Tuning a nanobody against an Algoriphagus response regulator receiver domain

Target, a response regulator receiver domain-containing protein from Algoriphagus: MRTKILLIEDSKTLAENLKEIFEVFDYEVLDILTSAEKAMEVISTKKPDLILIDIKLKGIKNGIELAEEIRDKIKIPIVFITSYSGKDVIQKIQHLAPEGIVTKPFTYDALITSIELALANSKRN

Starting nanobody: EVQLVESGGGLVQPGGSLRLSCAASGFTATVLLLAWFRQAPGKEREFVAESKLVGPPKYGASVVGRFTMSRDDSKNTVYLQMNSLRAEDTAVYYCAAITADEDGRVSRYWGQGTLVTVSS

Folding the sequences together gives this model.
């Protein structure tokens, strides 16, 4: 069975391109979402193996709130994609204990490796 | 300009060995996957081997154990070592690549092929 990914990303171009890249690595992108309400519905019905969240620190209150809601309800690995780096982003999300953080600009080997490590670590728990 | 150039094909006896090369040039994008395919006369193109950016190489059932794929990143070249060749390995061998640029745009490329003939 292919690894099932839920992608939360407001750039439609980046999201569609990532979907095609992920298919090269035998991942299935179940859905591409921009809202917290749809995310919880998709999680309950389609049961992704990993959630990839592209957050912007300036508007990340909804992204952090979504990740907190996910953590409160279900145990699924979360990998963040962010334009922000350094101590500021770590302080904002470290309480969520995400399984990975990938900063833009990223290499594709870094992104895929972060996903693979997140999946491997979640199986140990 | 993006190019994939295969070389190393030729005539070989059954049981022999050949090493194919695929030199990749002109890529400004990340190479996600390099692969070998082959096409025998009158048959459809058959998967032979692939090397993804992450993970081990994979092989087609007809060649596993006999063919080995390797890379030289310093030369942007991938190799296919073909051992224990059989008549049914006679085909034109094609190199293929899938790339993604900085914006995530995926592109697919094929080489022109190199002929391998296994003849008793």
């Amino acid at each position: 069975m292919r690894t099932k990914i839920l992608l939360i990303e407001d750039s439609k171009t980046l999201a569609e391109n990532l979907k095609e890249i992920f298919e090269v690595f035998d991942y299935e992108v179940l859905d591409i979402l921009t809202s917290a309400e749809k995310a919880m519905e998709v999680i309950s019905t389609k049961k992704p193996d990993l959630i990839l969240i592209d957050i912007k620190l300036k508007g990340i209150k909804n992204g952090i709130e979504l990740a907190e809601e996910i953590r409160d309800k279900i145990k699924i690995p979360i990998v963040f994609i962010t334009s922000y780096s350094g101590k500021d982003v770590i302080q904002k999300i470290q309480h969520l204990a995400p399984e990975g953080i990938v900063t833009k600009p990223f290499t594709y080997d870094a992104l895929i490796t972060s996903i693979e490590l997140a999946l491997a670590n979640s199986k140990r728990n | 300009e993006v190019q994939l150039v295969e070389s190393g094909g030729g005539l070989v006896q059954p049981g022999g060995s050949l090493r194919l090369s695929c030199a990749a040039s002109g890529f400004t994008a990340t190479v996600l996957l390099l692969a070998w395919f082959r096409q025998a006369p009158g048959k459809e193109r058959e998967f032979v081997a692939e090397s993804k950016l992450v993970g081990p190489p994979k092989y087609g059932a007809s060649v596993v154990g006999r063919f080995t794929m390797s890379r030289d990143d310093s030369k942007n070249t991938v190799y296919l070592q073909m051992n224990s060749l059989r008549a049914e390995d006679t085909a034109v061998y094609y190199c293929a690549a899938i790339t993604a640029d900085e914006d995530g745009r995926v592109s697919r490329y094929w080489g022109q092929g190199t002929l391998v003939t296994v003849s008793s």

The site is mostly helical, with target I21, V24, F25, Y108 and I112 forming a hydrophobic patch beside acidic E20, D26 and D109. All three nanobody CDR loops touch it. Numbering is sequential along each chain, not an antibody scheme. All structures and binding effects here are computed predictions, not lab measurements.

1. The first mutant pairs L32->F with L53->A. Binder L32 in CDR1 rests against target I21, V24, F25 and Y108, and L53 in CDR2 against target F25, Y108 and D109. The double mutation severely compromises predicted affinity. No reliable bound arrangement emerges. Crowding at 32 or lost packing at 53 could be responsible.

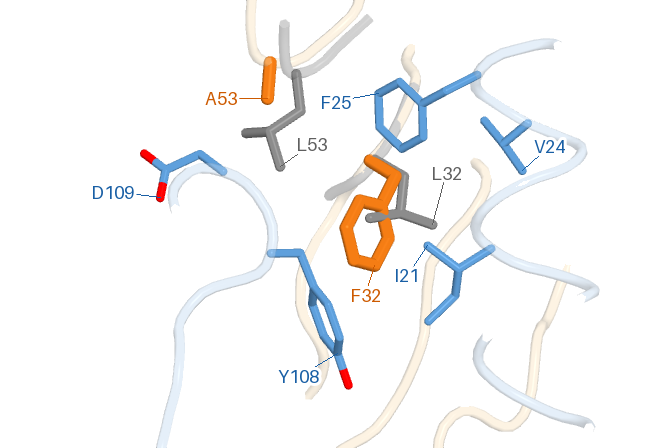
L32->F and L53->A laid onto the earlier pose, with old side chains gray, new ones orange and target I21, V24, F25, Y108 and D109 blue. Dashes in these pictures mark polar contacts in a single prediction; the description keeps to bonds found in a majority of the models.

2. L53->V alone shortens the leucine lying on target F25, Y108 and D109. Incorporating it is expected to reduce affinity sharply. The nanobody cannot be placed with confidence, suggesting that hydrophobicity is not enough and leucine's shape matters.

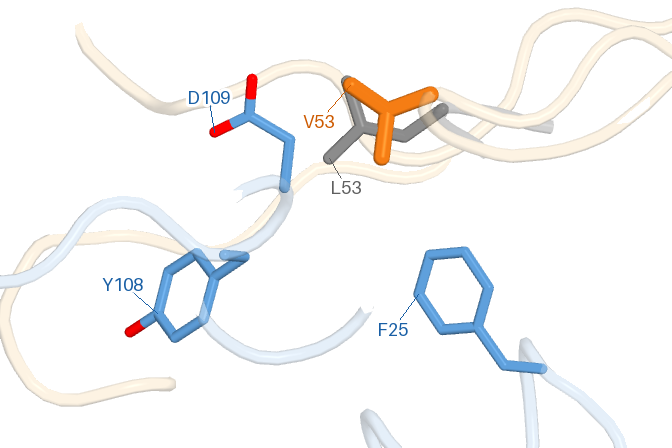
L53->V beside target F25, Y108 and D109.

3. V54->P comes with G104->K. Binder V54 contacts target D109 and I112, while G104 in CDR3 makes a backbone hydrogen bond to target Y108. So here's the deal: predicted binding is far worse. The pose is uncertain, but proline may distort CDR2, or lysine may bring charge into greasy surroundings.

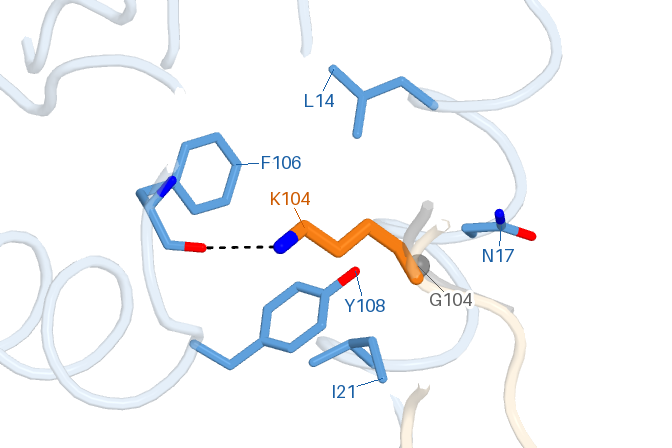
G104->K near target L14, N17, I21 and Y108.

4. E102->Q neutralizes a CDR3 residue that only grazes target Y108. The mutation leaves predicted affinity about the same, so the start remains the running best. Glutamine makes equally little contact, and the charge here probably matters little.

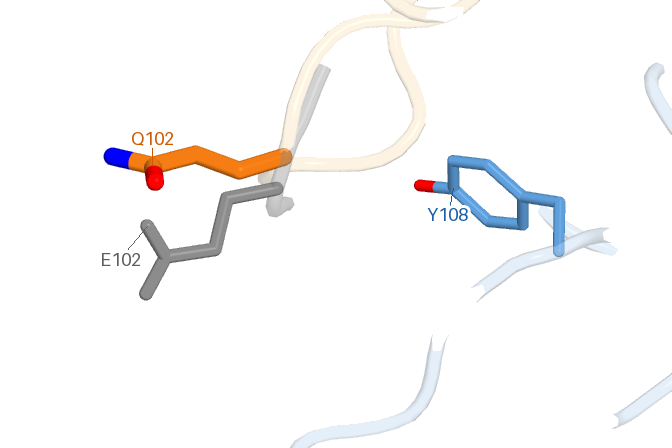
E102->Q beside target Y108.

5. G55->R adds a side chain at a CDR2 position with no lasting target contact. Incorporating it is predicted to boost affinity, making this the running best. The arginine lies against target F25, hydrogen-bonds to its backbone and forms a salt bridge with target E116. These gains apparently outweigh losing the bridge from binder K58 to target D26.

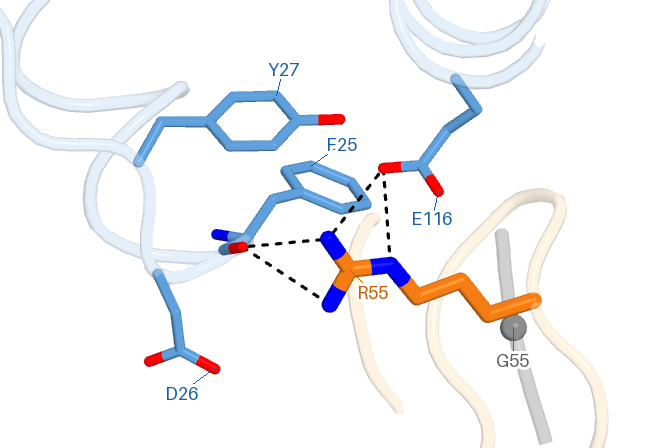
G55->R with target F25, D26, Y27 and E116.

6. G104->V and V106->I enlarge two CDR3 residues. Binder G104 offers only its backbone bond to target Y108, and V106 now touches target E20 and I21. Here's the deal with this pair: it binds better in the model, and both swaps carry forward. V104 nestles among target L14, N17, L18, I21 and Y108, its backbone bonding to N17. I106 keeps the same partners, while binder L32 loses target V24 and binder A100 loses target I21. Extra burial at 104 is the likely gain, though the swaps are not tested separately.

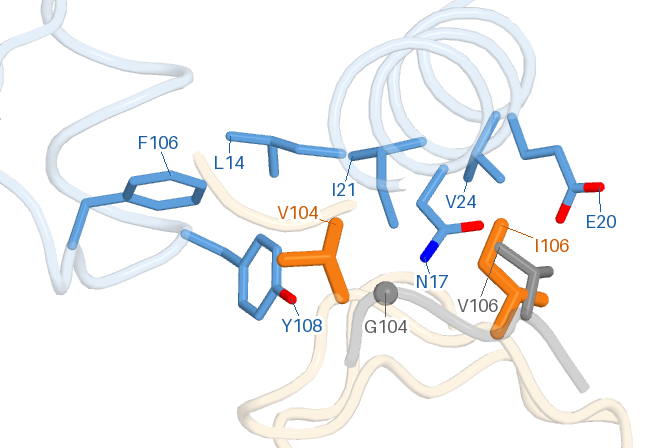
G104->V and V106->I with target L14, N17, E20, I21 and Y108.

7. D101->I accompanies V104->L. Binder D101 bonds through its backbone to target Y108, and V104 occupies the patch around target L14 and L18. These mutations greatly weaken predicted affinity. No dependable pose results. Leucine may fit that patch poorly, or CDR3 may need the aspartate to hold its shape.

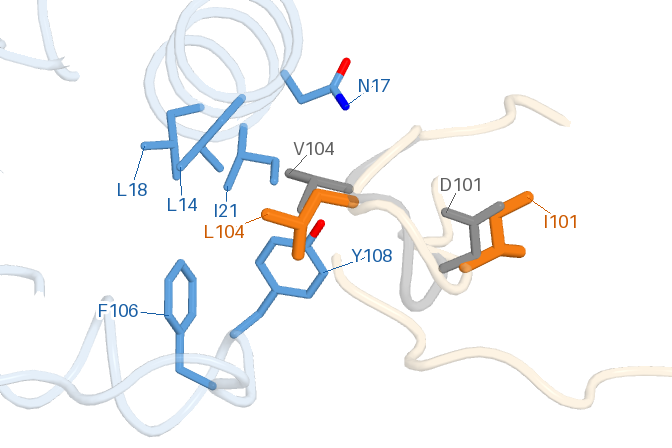
V104->L and D101->I with target L14, N17, L18, I21 and Y108.

8. A29->G and L33->M both alter CDR1, where A29 has no persistent contact and L33 leans on target V24. Incorporating them raises predicted affinity, and both join the running best. G29 still makes no steady contact, M33 only brushes V24, and binder E50 now sits near the like-charged target D26. These contacts don't explain the gain.

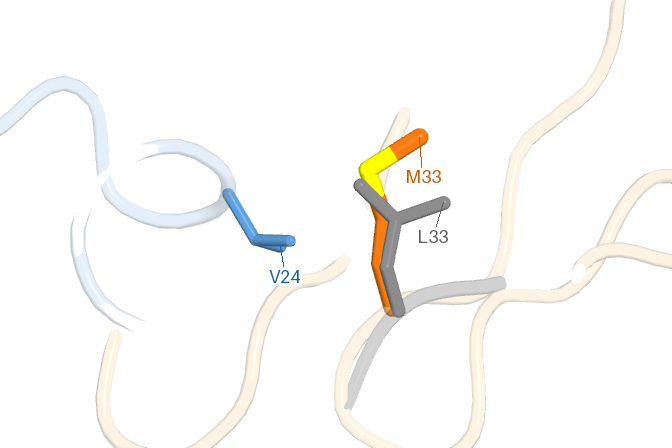
L33->M beside target V24.

9. L53->F is paired with A100->G. Binder L53 meets target F25, Y108 and D109, and A100 in CDR3 also touches Y108. The deal here is weaker predicted binding. F53 keeps leucine's partners, but G100 hardly reaches Y108. Binder L32, V54 and V104 lose target I21, D109 and L18 respectively, which suggests a looser fit throughout.

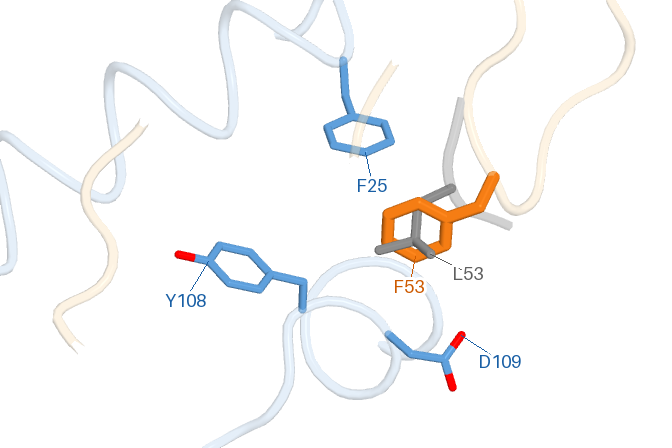
L53->F with target F25, Y108 and D109.

10. I98->V and I106->N replace two CDR3 isoleucines, the first against target V24 and the second against target E20 and I21. The mutations badly compromise modelled affinity. Both new residues merely skim the target, and binder V104 loses target L14 and L18. Shortening one side chain and making the other polar probably undermines the loop's hydrophobic packing.

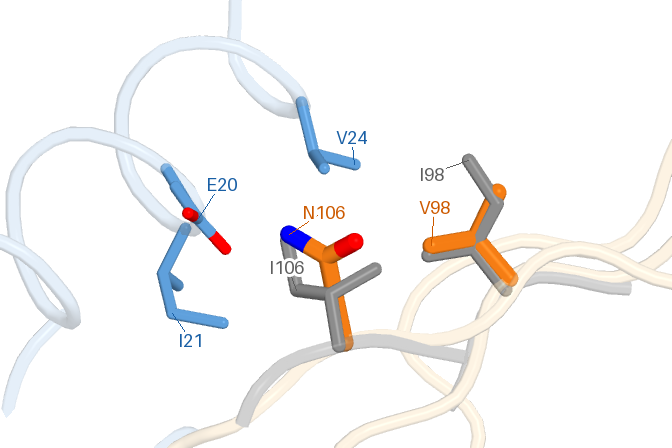
I106->N and I98->V with target E20, I21 and V24.

11. V54->L and D101->E each add a carbon. Binder V54 sits against target D109 and I112, and D101 has its backbone bond to target Y108. Incorporating both is expected to cut affinity heavily. Those contacts survive and L54 also reaches target T113, while binder K52 loses its packing against target F25. That hardly accounts for so large a drop.

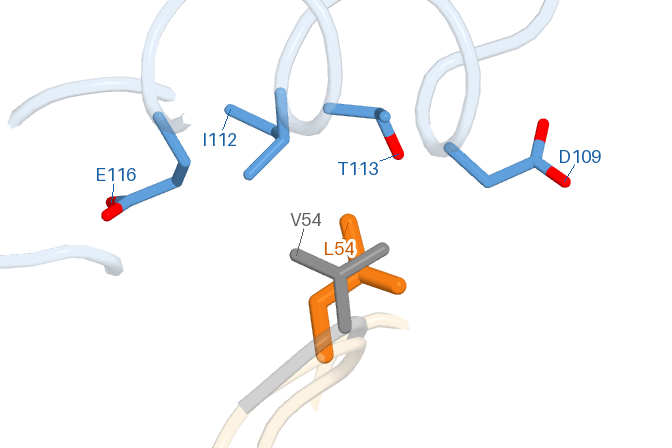
V54->L with target D109, I112, T113 and E116.

12. L53->F now comes alone, replacing the leucine on target F25, Y108 and D109. So here's the deal: it is predicted to bind far worse. No trustworthy pose appears, plausibly because the ring is too bulky. The milder loss in mutant 9 hints that A100->G helps accommodate it.

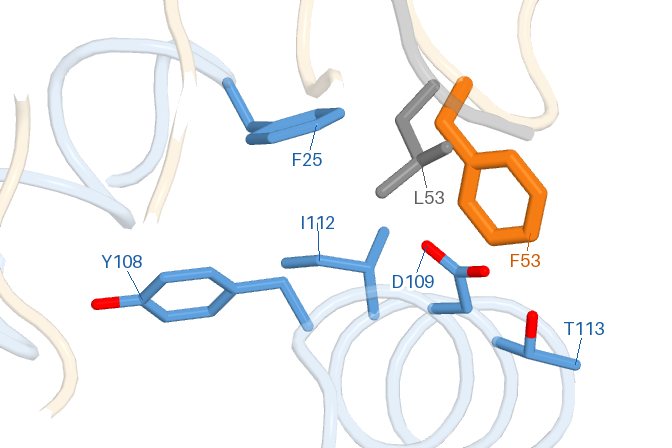
L53->F with target F25, Y108, D109, I112 and T113.

13. L34->T changes a CDR1 residue without steady target contact, while V104->G removes the side chain touching target L14, N17, L18, I21 and Y108. The mutations lower predicted affinity. T34 stays off the interface, G104 returns to its lone backbone bond with target Y108, and binder A100 regains target I21. This fits a useful role for valine's packing, although L34->T may contribute to the loss.

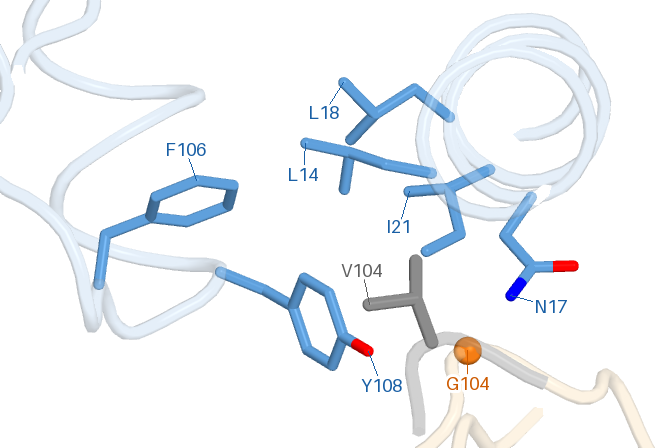
V104->G with target L14, N17, L18, I21 and Y108.

14. L32->F comes with R55->I. Binder L32 contacts target I21, V24, F25 and Y108, and R55 holds F25 while now bridging to both target D26 and E116. Incorporating the pair reduces predicted affinity drastically. The model settles on no convincing pose. Isoleucine cannot form those salt bridges, and both mutants containing F32 fare badly, but neither swap is isolated.

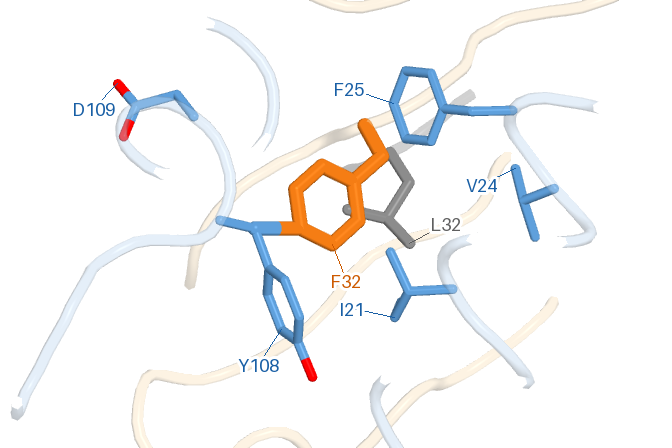
L32->F with target I21, V24, F25 and Y108.

15. A100->I enlarges the alanine against target Y108. Here's the deal with this one: modelled binding is much worse. I100 touches target I21 and Y108, but binder L32 loses those same two residues. The bigger side chain seems to displace its neighbor.

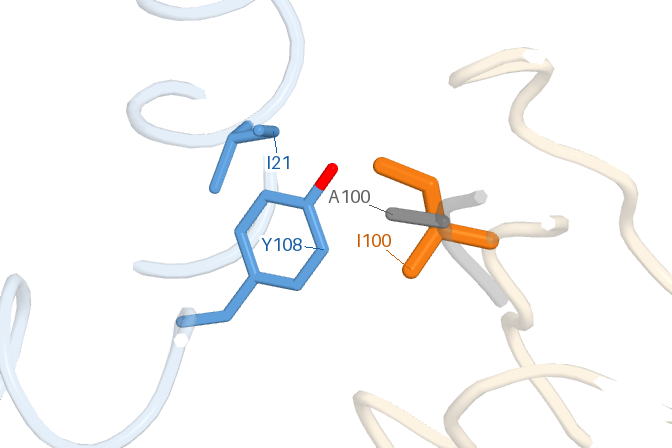
A100->I with target I21 and Y108.

16. P56->S replaces a CDR2 proline that makes no sustained target contact. The mutation leaves predicted affinity essentially unchanged and is not kept. Serine also stays clear of the target, which may explain the tolerance.

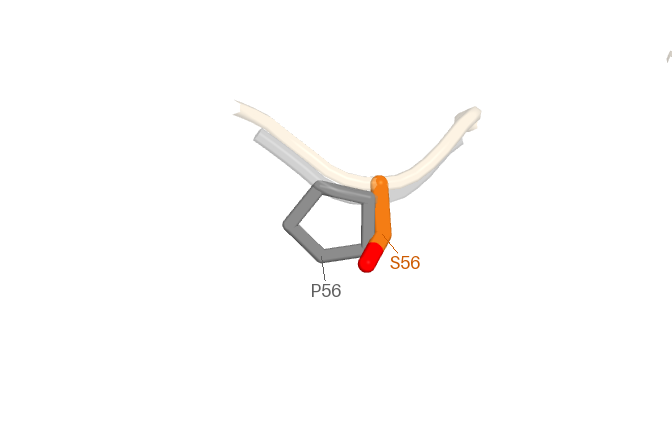
P56->S, with no target residue near enough to draw.

The overall best is mutant 8, carrying A29->G, L33->M, G55->R, G104->V and V106->I. It is predicted to bind far better than the start, with a confidently modelled interface.

Final nanobody: EVQLVESGGGLVQPGGSLRLSCAASGFTGTVLMLAWFRQAPGKEREFVAESKLVRPPKYGASVVGRFTMSRDDSKNTVYLQMNSLRAEDTAVYYCAAITADEDVRISRYWGQGTLVTVSS

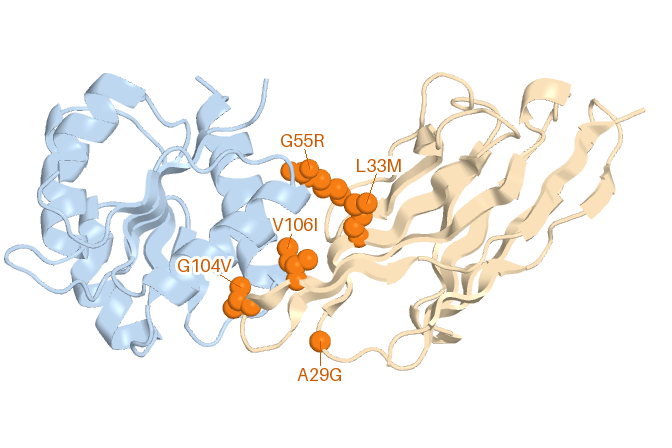
The final complex, with the target pale blue, the binder pale orange and side chains that differ from the start as orange spheres.

For this target, the predictions favor closely sized aliphatic side chains over the hydrophobic patch: binder L32 and L53 on target F25 and Y108, a small A100 beside them, and V104 reaching target L14 and L18. Binder V54, I98 and I106 extend that packing. At the acidic edge they favor positive charge, with binder K52 and R55 pairing with target D26, and R55 also with target E116. The CDR3 backbone adds hydrogen bonds to target N17 and Y108.

The clearest things to avoid are valine or phenylalanine at binder 53 and isoleucine at 100. Paired swaps also argue, less directly, against extra bulk at 32 or 54, replacing D101 or V104, and a polar residue at 106. Binder positions 56 and 102 tolerate the swaps tried, with little predicted effect.